# A nanobody against a mite cystatin domain

The binder covered a surface formed by one side of a helix, neighbouring β-strands and loops near the C-terminus of the target, a cystatin domain-containing protein from Pyroglyphidae. In the starting nanobody, CDR2 lay mainly against the helix, while CDR3 ran along a strand and reached the loops. All structures and binding effects described here were computed rather than measured.

Target sequence: MSKPKQQDDHSKVGPICGGIAPESAEIDPNVREMVKKFQPKVEQKFGRKFQRFEPIKIRTQLVAGTNYFVKCHIGGDDYVHLRIYEPLPCMSKQPELIAIHPEMKKLNDPLDYFE

Starting nanobody: QVQLQESGGGLVQAGGSLRLSCAASGGTSSIYTMAWFRQAPGKAREFAAGINWNLNYTDYEDSVKGRFTISRDNAKNTMYLQMNSLKPEDTAVYYCAAGRRGYRVSFSREEWYDYWGKGTQVTVSS

This is the structural model for those sequences.
Amino acid sequence: MSKPKQQDDHSKVGPICGGIAPESAEIDPNVREMVKKFQPKVEQKFGRKFQRFEPIKIRTQLVAGTNYFVKCHIGGDDYVHLRIYEPLPCMSKQPELIAIHPEMKKLNDPLDYFE
Amino acid sequence: QVQLQESGGGLVQAGGSLRLSCAASGGTSSIYTMAWFRQAPGKAREFAAGINWNLNYTDYEDSVKGRFTISRDNAKNTMYLQMNSLKPEDTAVYYCAAGRRGYRVSFSREEWYDYWGKGTQVTVSS
């Protein structure tokens, strides 16, 4: 997998093929809606209802589609980290919640890769 | 090598119940997920139910929700599938599968599983 290196600033912050892009607080409204649909499953894992479920940061990884690593605010000083796969549109498949980090997170915990 | 052995299949009338077992042995400390897949005659094998040992998390294919319950006995390294309110369309060979991914809450893709049992036949008569 080759690196998509460029000399300008925008190429340095873009996705790296096979890697995970830097954290971003800019979340496409369609991605936000996709993430919010998984709230019931995340609540099931933690055994509680959340006061809110708001994506606030993401990292992306290009695959055949996109892996999203998402930090969601769930109320107070509590956050959860999720891994979601969105297939390419041509694949005619729905996004899928792949993994939930088992630890309750804080705002400043880094949003790292996890399986 | 991890080895999976299914049991509990058989013939049952519609509306009846069966309980499938999948015993795991050999190097099981690296197994975090297990699932049941099923293959009806003439059809592709499809996901039915999954469990993450590590997270105590389960999920089900929509057609079996509310009727099937997956569970685990940690002491025996055995996964169970309780199948209630069985229908003729539940007739299939049921396969046990096991995988190594510790945080997974999605179970539906066959490529996520490294180990497979040989299957057990469930036949539901009308």

Numbering is sequential along each chain and follows no antibody scheme. Each round introduced mutations into the template, the best design up to that point, and was compared with it.

## CDR3 at the strands and loops

In round 1, the R101H/R109L variant was predicted to bind about as well as the template, and was not kept. Binder Arg101 and Arg109 had formed salt bridges with target Glu115 and Glu96, respectively. The histidine hydrogen-bonded to Glu115, the leucine only grazed target Asp8 and Asp9, and binder Tyr103 gained packing on target His101. Neither salt bridge therefore appeared indispensable.

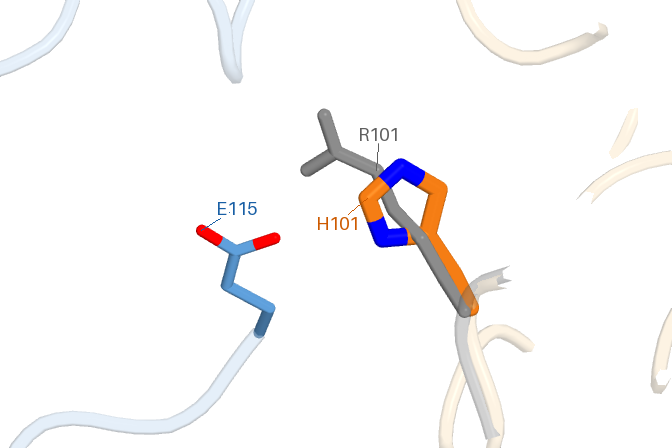
R101H near target Glu115, with the old binder laid onto the new pose; close-ups show old side chains in gray, new ones in orange and target residues in blue. Here and below, any dashes link polar atoms that lie close in one sampled model; some don't hold up in repeat predictions, and the text doesn't count them.

Round 2 tested Y103F/S106T, whose predicted binding was judged worse. Binder Tyr103 had packed on target Pro102 and Phe114 and shared a backbone hydrogen bond with Ile100, while binder Ser106 had hydrogen-bonded to target Glu96 and packed on Ile98. The variant could not be placed with confidence. Loss of the tyrosine hydroxyl or crowding by the threonine methyl could have been responsible.

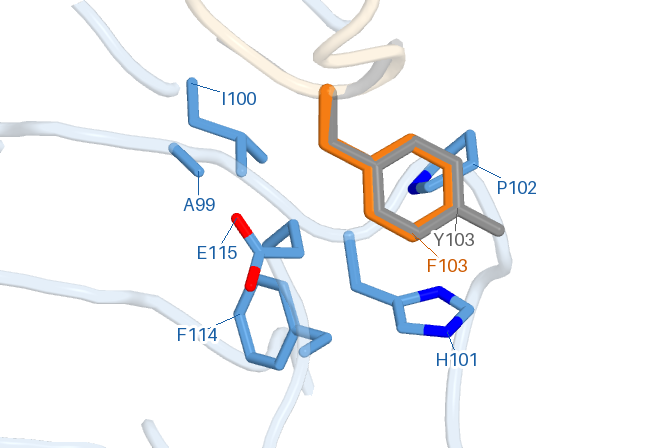
Y103F beside target Ile100, His101, Pro102 and Phe114.

With R104N/W112F in round 3, binding was expected to improve, and this variant became the template. Binder Arg104 had packed on target Ile98 but lay near the like charge of target Arg83. The neutral asparagine only brushed target Ile98, Ala99 and Glu115, and binder Phe112 retained the tryptophan's packing on Ile98. Relief of repulsion was a plausible explanation, although binder Arg101 now approached Arg83 and neither mutation was tested alone.

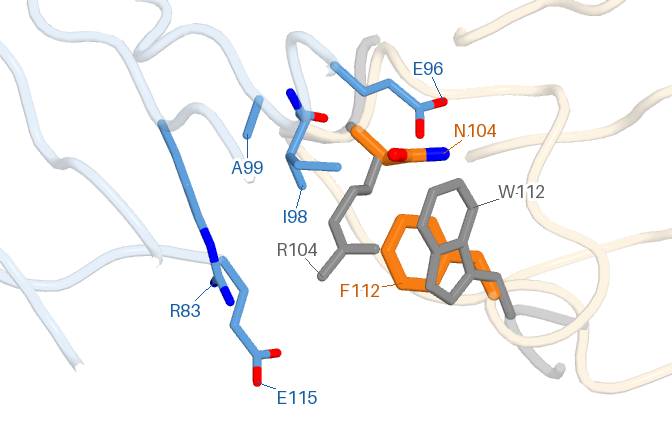
R104N/W112F with target Arg83, Glu96, Ile98 and Glu115.

In round 4, R109P/F112K appeared to leave predicted affinity far lower. In the template, binder Arg109 packed on target Tyr85 and Ile98 in addition to pairing with Glu96, and binder Phe112 also covered Ile98. No reliable pose emerged. Proline may have distorted the loop, and lysine would be a poor substitute for an aromatic ring against a nonpolar side chain.

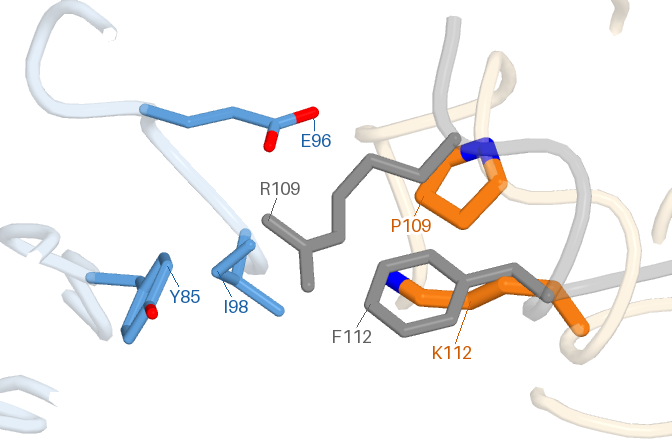
R109P/F112K with target Tyr85, Glu96 and Ile98.

## CDR2 at the helix and CDR3 along the strand

Introduced in round 5, L55F/N104R was a large setback for modelled binding. Binder Leu55 had packed between target Lys45 and Pro102, whereas binder Asn104 had made only glancing contacts. The variant's position on the target was uncertain. The phenyl ring may have been too bulky, and restoring arginine may have renewed the repulsion from target Arg83.

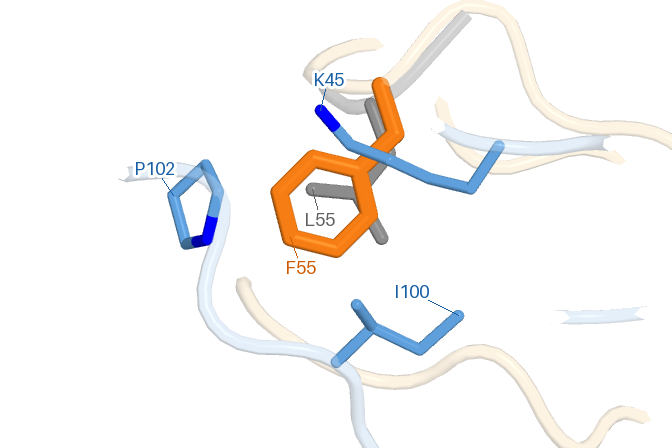
L55F near target Lys45, Ile100 and Pro102, with the variant laid onto the template's pose.

According to the prediction for round 6, L55W/S106N bound far worse than the template and lacked a dependable pose. Binder Ser106 now shared a backbone hydrogen bond with target Ile98 as well as bonding to Glu96. Asparagine could have crowded this close approach to the strand, just as tryptophan could have overfilled the space held by binder Leu55.

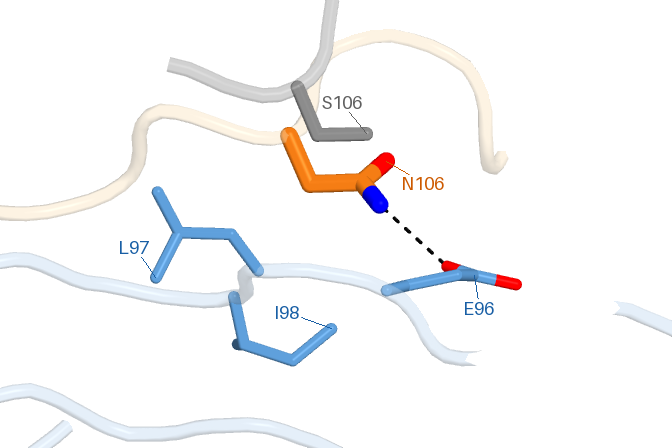
S106N beside target Glu96, Leu97 and Ile98.

Round 7 compared Y57T/R109Y with the template, and its computed binding was judged much worse. Binder Tyr57 had rested on target Gln44 and Lys45, a helix surface that the short threonine would cover less well. Tyrosine at binder position 109 could not form the salt bridge with target Glu96, though round 1 had tolerated that loss. Without a trustworthy pose, the cause remained open.

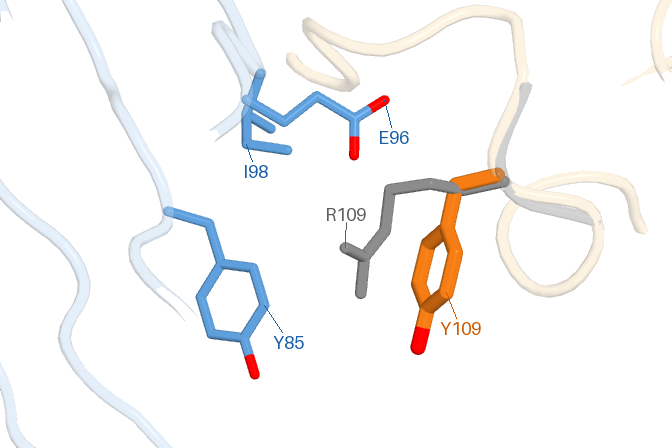
R109Y near target Tyr85, Glu96 and Ile98, with the variant laid onto the template's pose.

With V105I/F112K in round 8, binding was expected to weaken sharply, and no clear pose was found. Binder Val105 had packed on target Leu97, Ala99 and Ile100 while pairing its backbone with Ile98. One extra carbon might have pushed the paired strands apart. However, F112K again replaced the ring on target Ile98 with a charged side chain and could have accounted for the result.

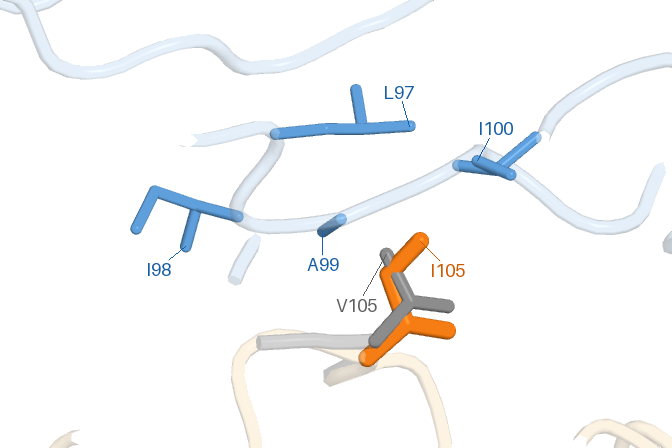
V105I against target Leu97, Ile98, Ala99 and Ile100.

In round 9, Y103P/S106Y seemed to leave modelled affinity much lower, with no settled pose. Binder Tyr103 had packed on target His101, Pro102 and Phe114. Proline lacks both its aromatic ring and the amide hydrogen available for backbone pairing with target Ile100. Tyrosine at binder position 106 added considerable bulk where serine had sat close to target Glu96 and Ile98.

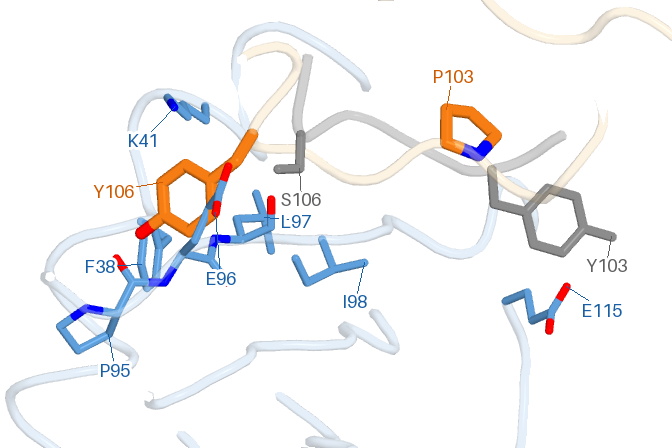
Y103P/S106Y near target Glu96, Leu97, Ile98 and Glu115, with the variant laid onto the template's pose.

For round 10, the prediction rated T58V/R109E strongly unfavorable. Binder Thr58 had bonded to target Gln44 through the backbone, which valine could in principle also do. Glutamate at binder position 109 would turn the attraction to target Glu96 into repulsion. That seemed the likelier cause, although the pose was too uncertain to confirm it.

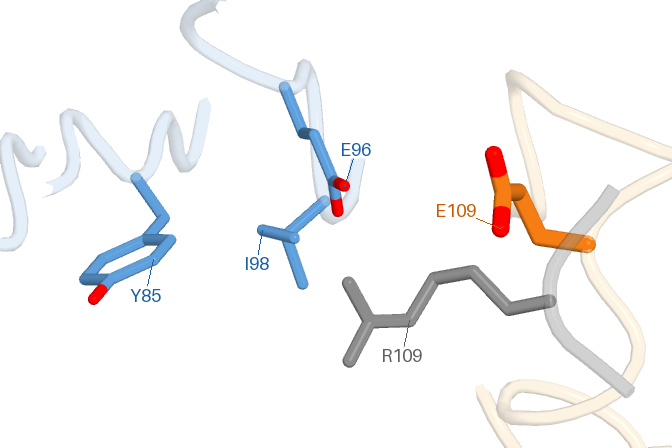
R109E with target Tyr85, Glu96 and Ile98.

The L55Q/V105I variant of round 11 was predicted to bind far worse and could not be positioned reliably. Glutamine put a polar amide where binder Leu55 had packed on target Lys45 and Pro102, and isoleucine again enlarged the side chain facing target Leu97, Ala99 and Ile100. Either could have spoiled a close nonpolar fit.

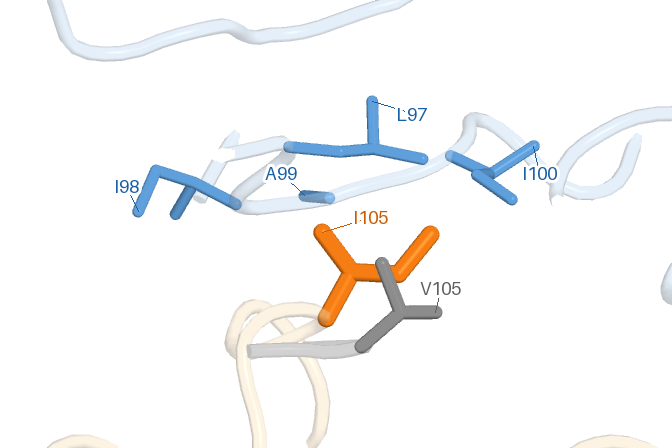
V105I near target Leu97, Ile98, Ala99 and Ile100, with the variant laid onto the template's pose.

Round 12 assessed L55F/R109P, and its predicted binding was judged far worse, again without a credible pose. The pair placed a ring in the leucine's site by target Pro102 and removed the arginine's contacts with target Tyr85, Glu96 and Ile98. Both mutations had appeared in earlier weak variants, but neither had been isolated.

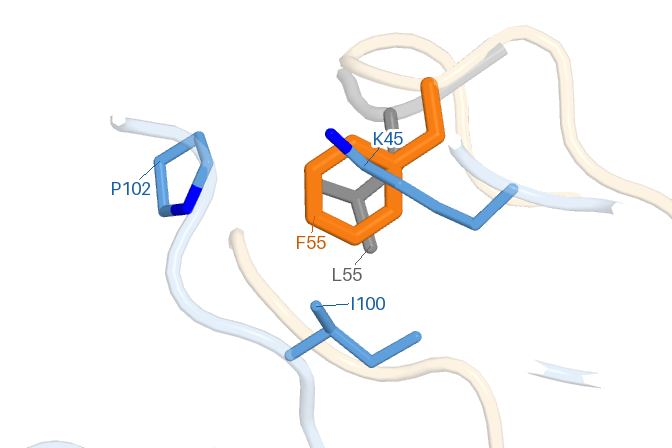
L55F beside target Lys45, Ile100 and Pro102.

With Y57E/D59E in round 13, binding was expected to fall steeply. Binder Asp59 had formed a salt bridge with target Lys41, next to the packing of binder Tyr57 on target Gln44 and Lys45. Although two glutamates might seem suited to these lysines, no convincing pose resulted. Aromatic packing and side-chain length may have mattered more than added negative charge.

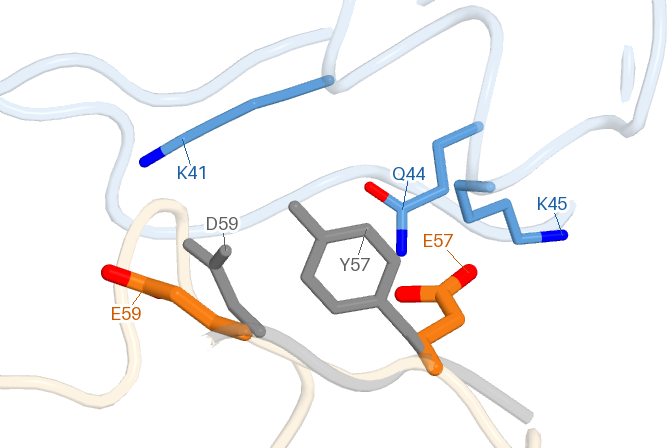
Y57E/D59E near target Lys41, Gln44 and Lys45, with the variant laid onto the template's pose.

## The central segment of CDR3

In round 14, V105L/F107L appeared to leave computed affinity far lower, and the pose was unresolved. Leucine, like isoleucine, was larger than the valine that had fitted against target Leu97, Ala99 and Ile100. Binder Phe107 had made no persistent target contact, but it may have supported the shape of the loop.

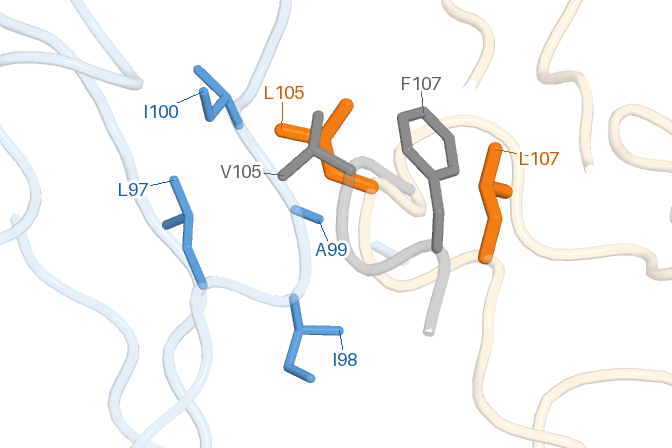
V105L/F107L with target Leu97, Ile98, Ala99 and Ile100.

Introduced in round 15, S106A/S108K was a major setback for predicted binding. Binder Ser106 had engaged target Glu96 and Ile98, and binder Ser108 had only skimmed Glu96. Neither replacement kept a stable contact, despite the lysine's complementary charge. The pose shifted: binder Leu55 moved from target Lys45 and Pro102 to Ile100, and binder Tyr103 also left Pro102. The Ser106 hydroxyl may have helped hold the loop in register, though the lysine could also have displaced it.

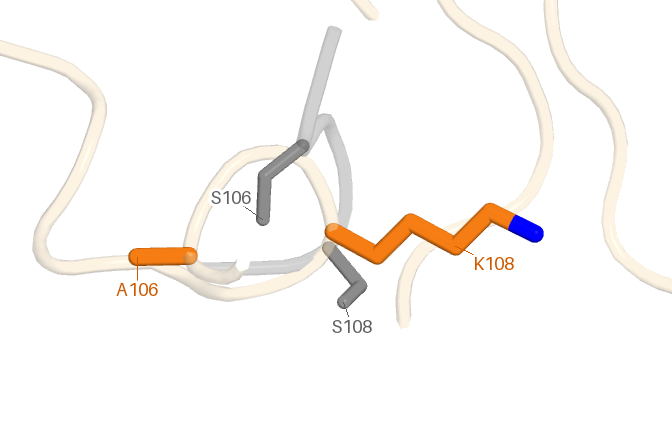
S106A/S108K, with the old binder laid onto the new pose.

## The C-terminal loop and the helix edge

According to the prediction for round 16, I31T/G102D bound better, and it became the template. Neither binder Ile31 in CDR1 nor binder Gly102 had made a lasting target contact, and Thr31 made none either. Binder Asp102 and Tyr103 both gained backbone hydrogen bonds with the backbone of target Glu115. Replacing the flexible glycine may have steadied the loop for this pairing, although a contribution from I31T could not be excluded.

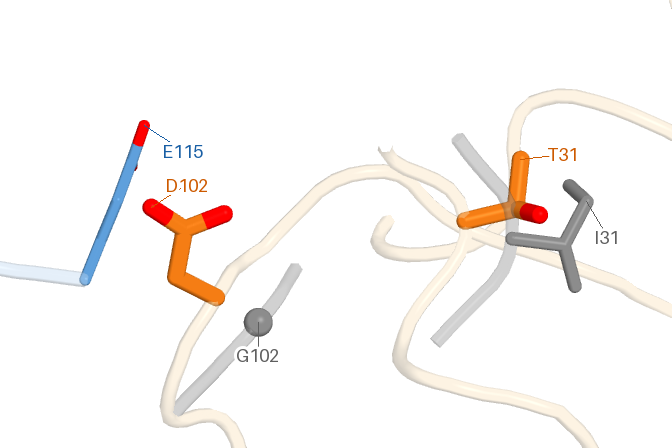
G102D/I31T, shown with target Glu115.

Round 17 tested L55I/N104M, whose modelled binding was judged roughly equivalent, so the template was retained. Binder Leu55 had by then packed only on target Pro102. Isoleucine kept that contact and added packing and a backbone hydrogen bond with target Lys45, but binder Tyr57 lost its packing on target Gln44, possibly offsetting the gain. Methionine at binder position 104 touched the target as lightly as asparagine had.

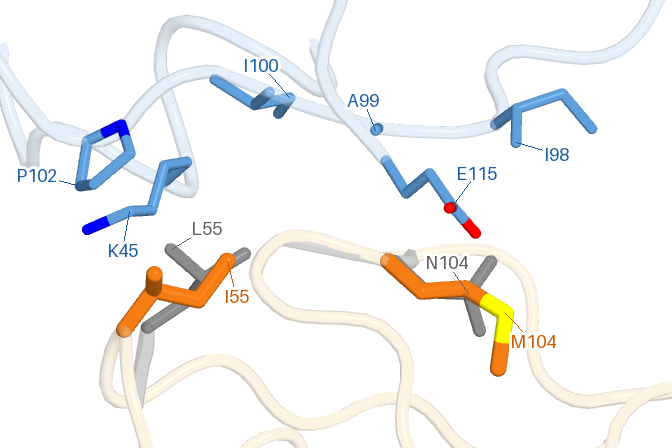
L55I/N104M with target Lys45, Ile98, Pro102 and Glu115.

## The interface as a whole

The best design was that of round 16, carrying I31T/G102D/R104N/W112F. It was predicted to bind far better than the starting nanobody, with moderate confidence in the modelled interface.

Final nanobody: QVQLQESGGGLVQAGGSLRLSCAASGGTSSTYTMAWFRQAPGKAREFAAGINWNLNYTDYEDSVKGRFTISRDNAKNTMYLQMNSLKPEDTAVYYCAAGRRDYNVSFSREEFYDYWGKGTQVTVSS

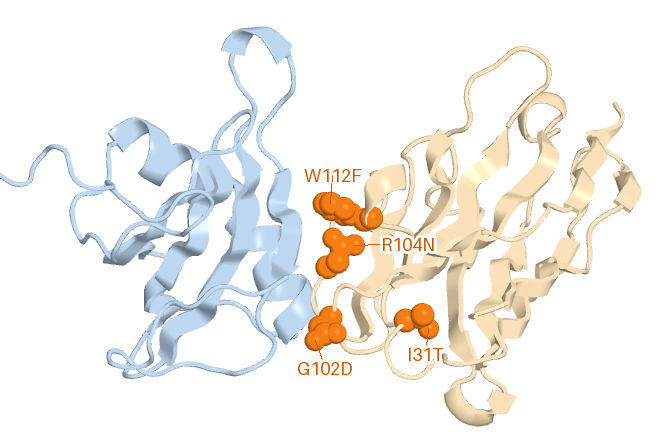
The final complex, with the target in pale blue, the binder in pale orange and side chains that differ from the start as orange spheres.

Because mutations were tested in pairs, the preferences at individual positions remained inferences. The predictions favored a CDR3 that paired its backbone with target Ile98, Ile100 and Glu115. Its central side chains were binder Tyr103 against target His101, Pro102 and Phe114, a compact Val105 on the nonpolar strand surface, and a small, hydrogen-bonding Ser106 at target Glu96. Around these, they favored aspartate at binder position 102, an uncharged residue at 104 and an aromatic ring at 112 over target Ile98. Arginines at binder positions 101 and 109 complemented target Glu115 and Glu96, though histidine and leucine were tolerated there together.

In CDR2, the predictions favored leucine or isoleucine at binder position 55 against target Pro102, Tyr57 on the helix, the Thr58 backbone bond to target Gln44, and Asp59 opposite target Lys41. They disfavored variants with larger side chains at binder positions 105 or 106, aromatic or polar residues at 55, loss of the ring at 57, proline at 103 or 109, glutamate or tyrosine at 109, and lysine at 108 or 112.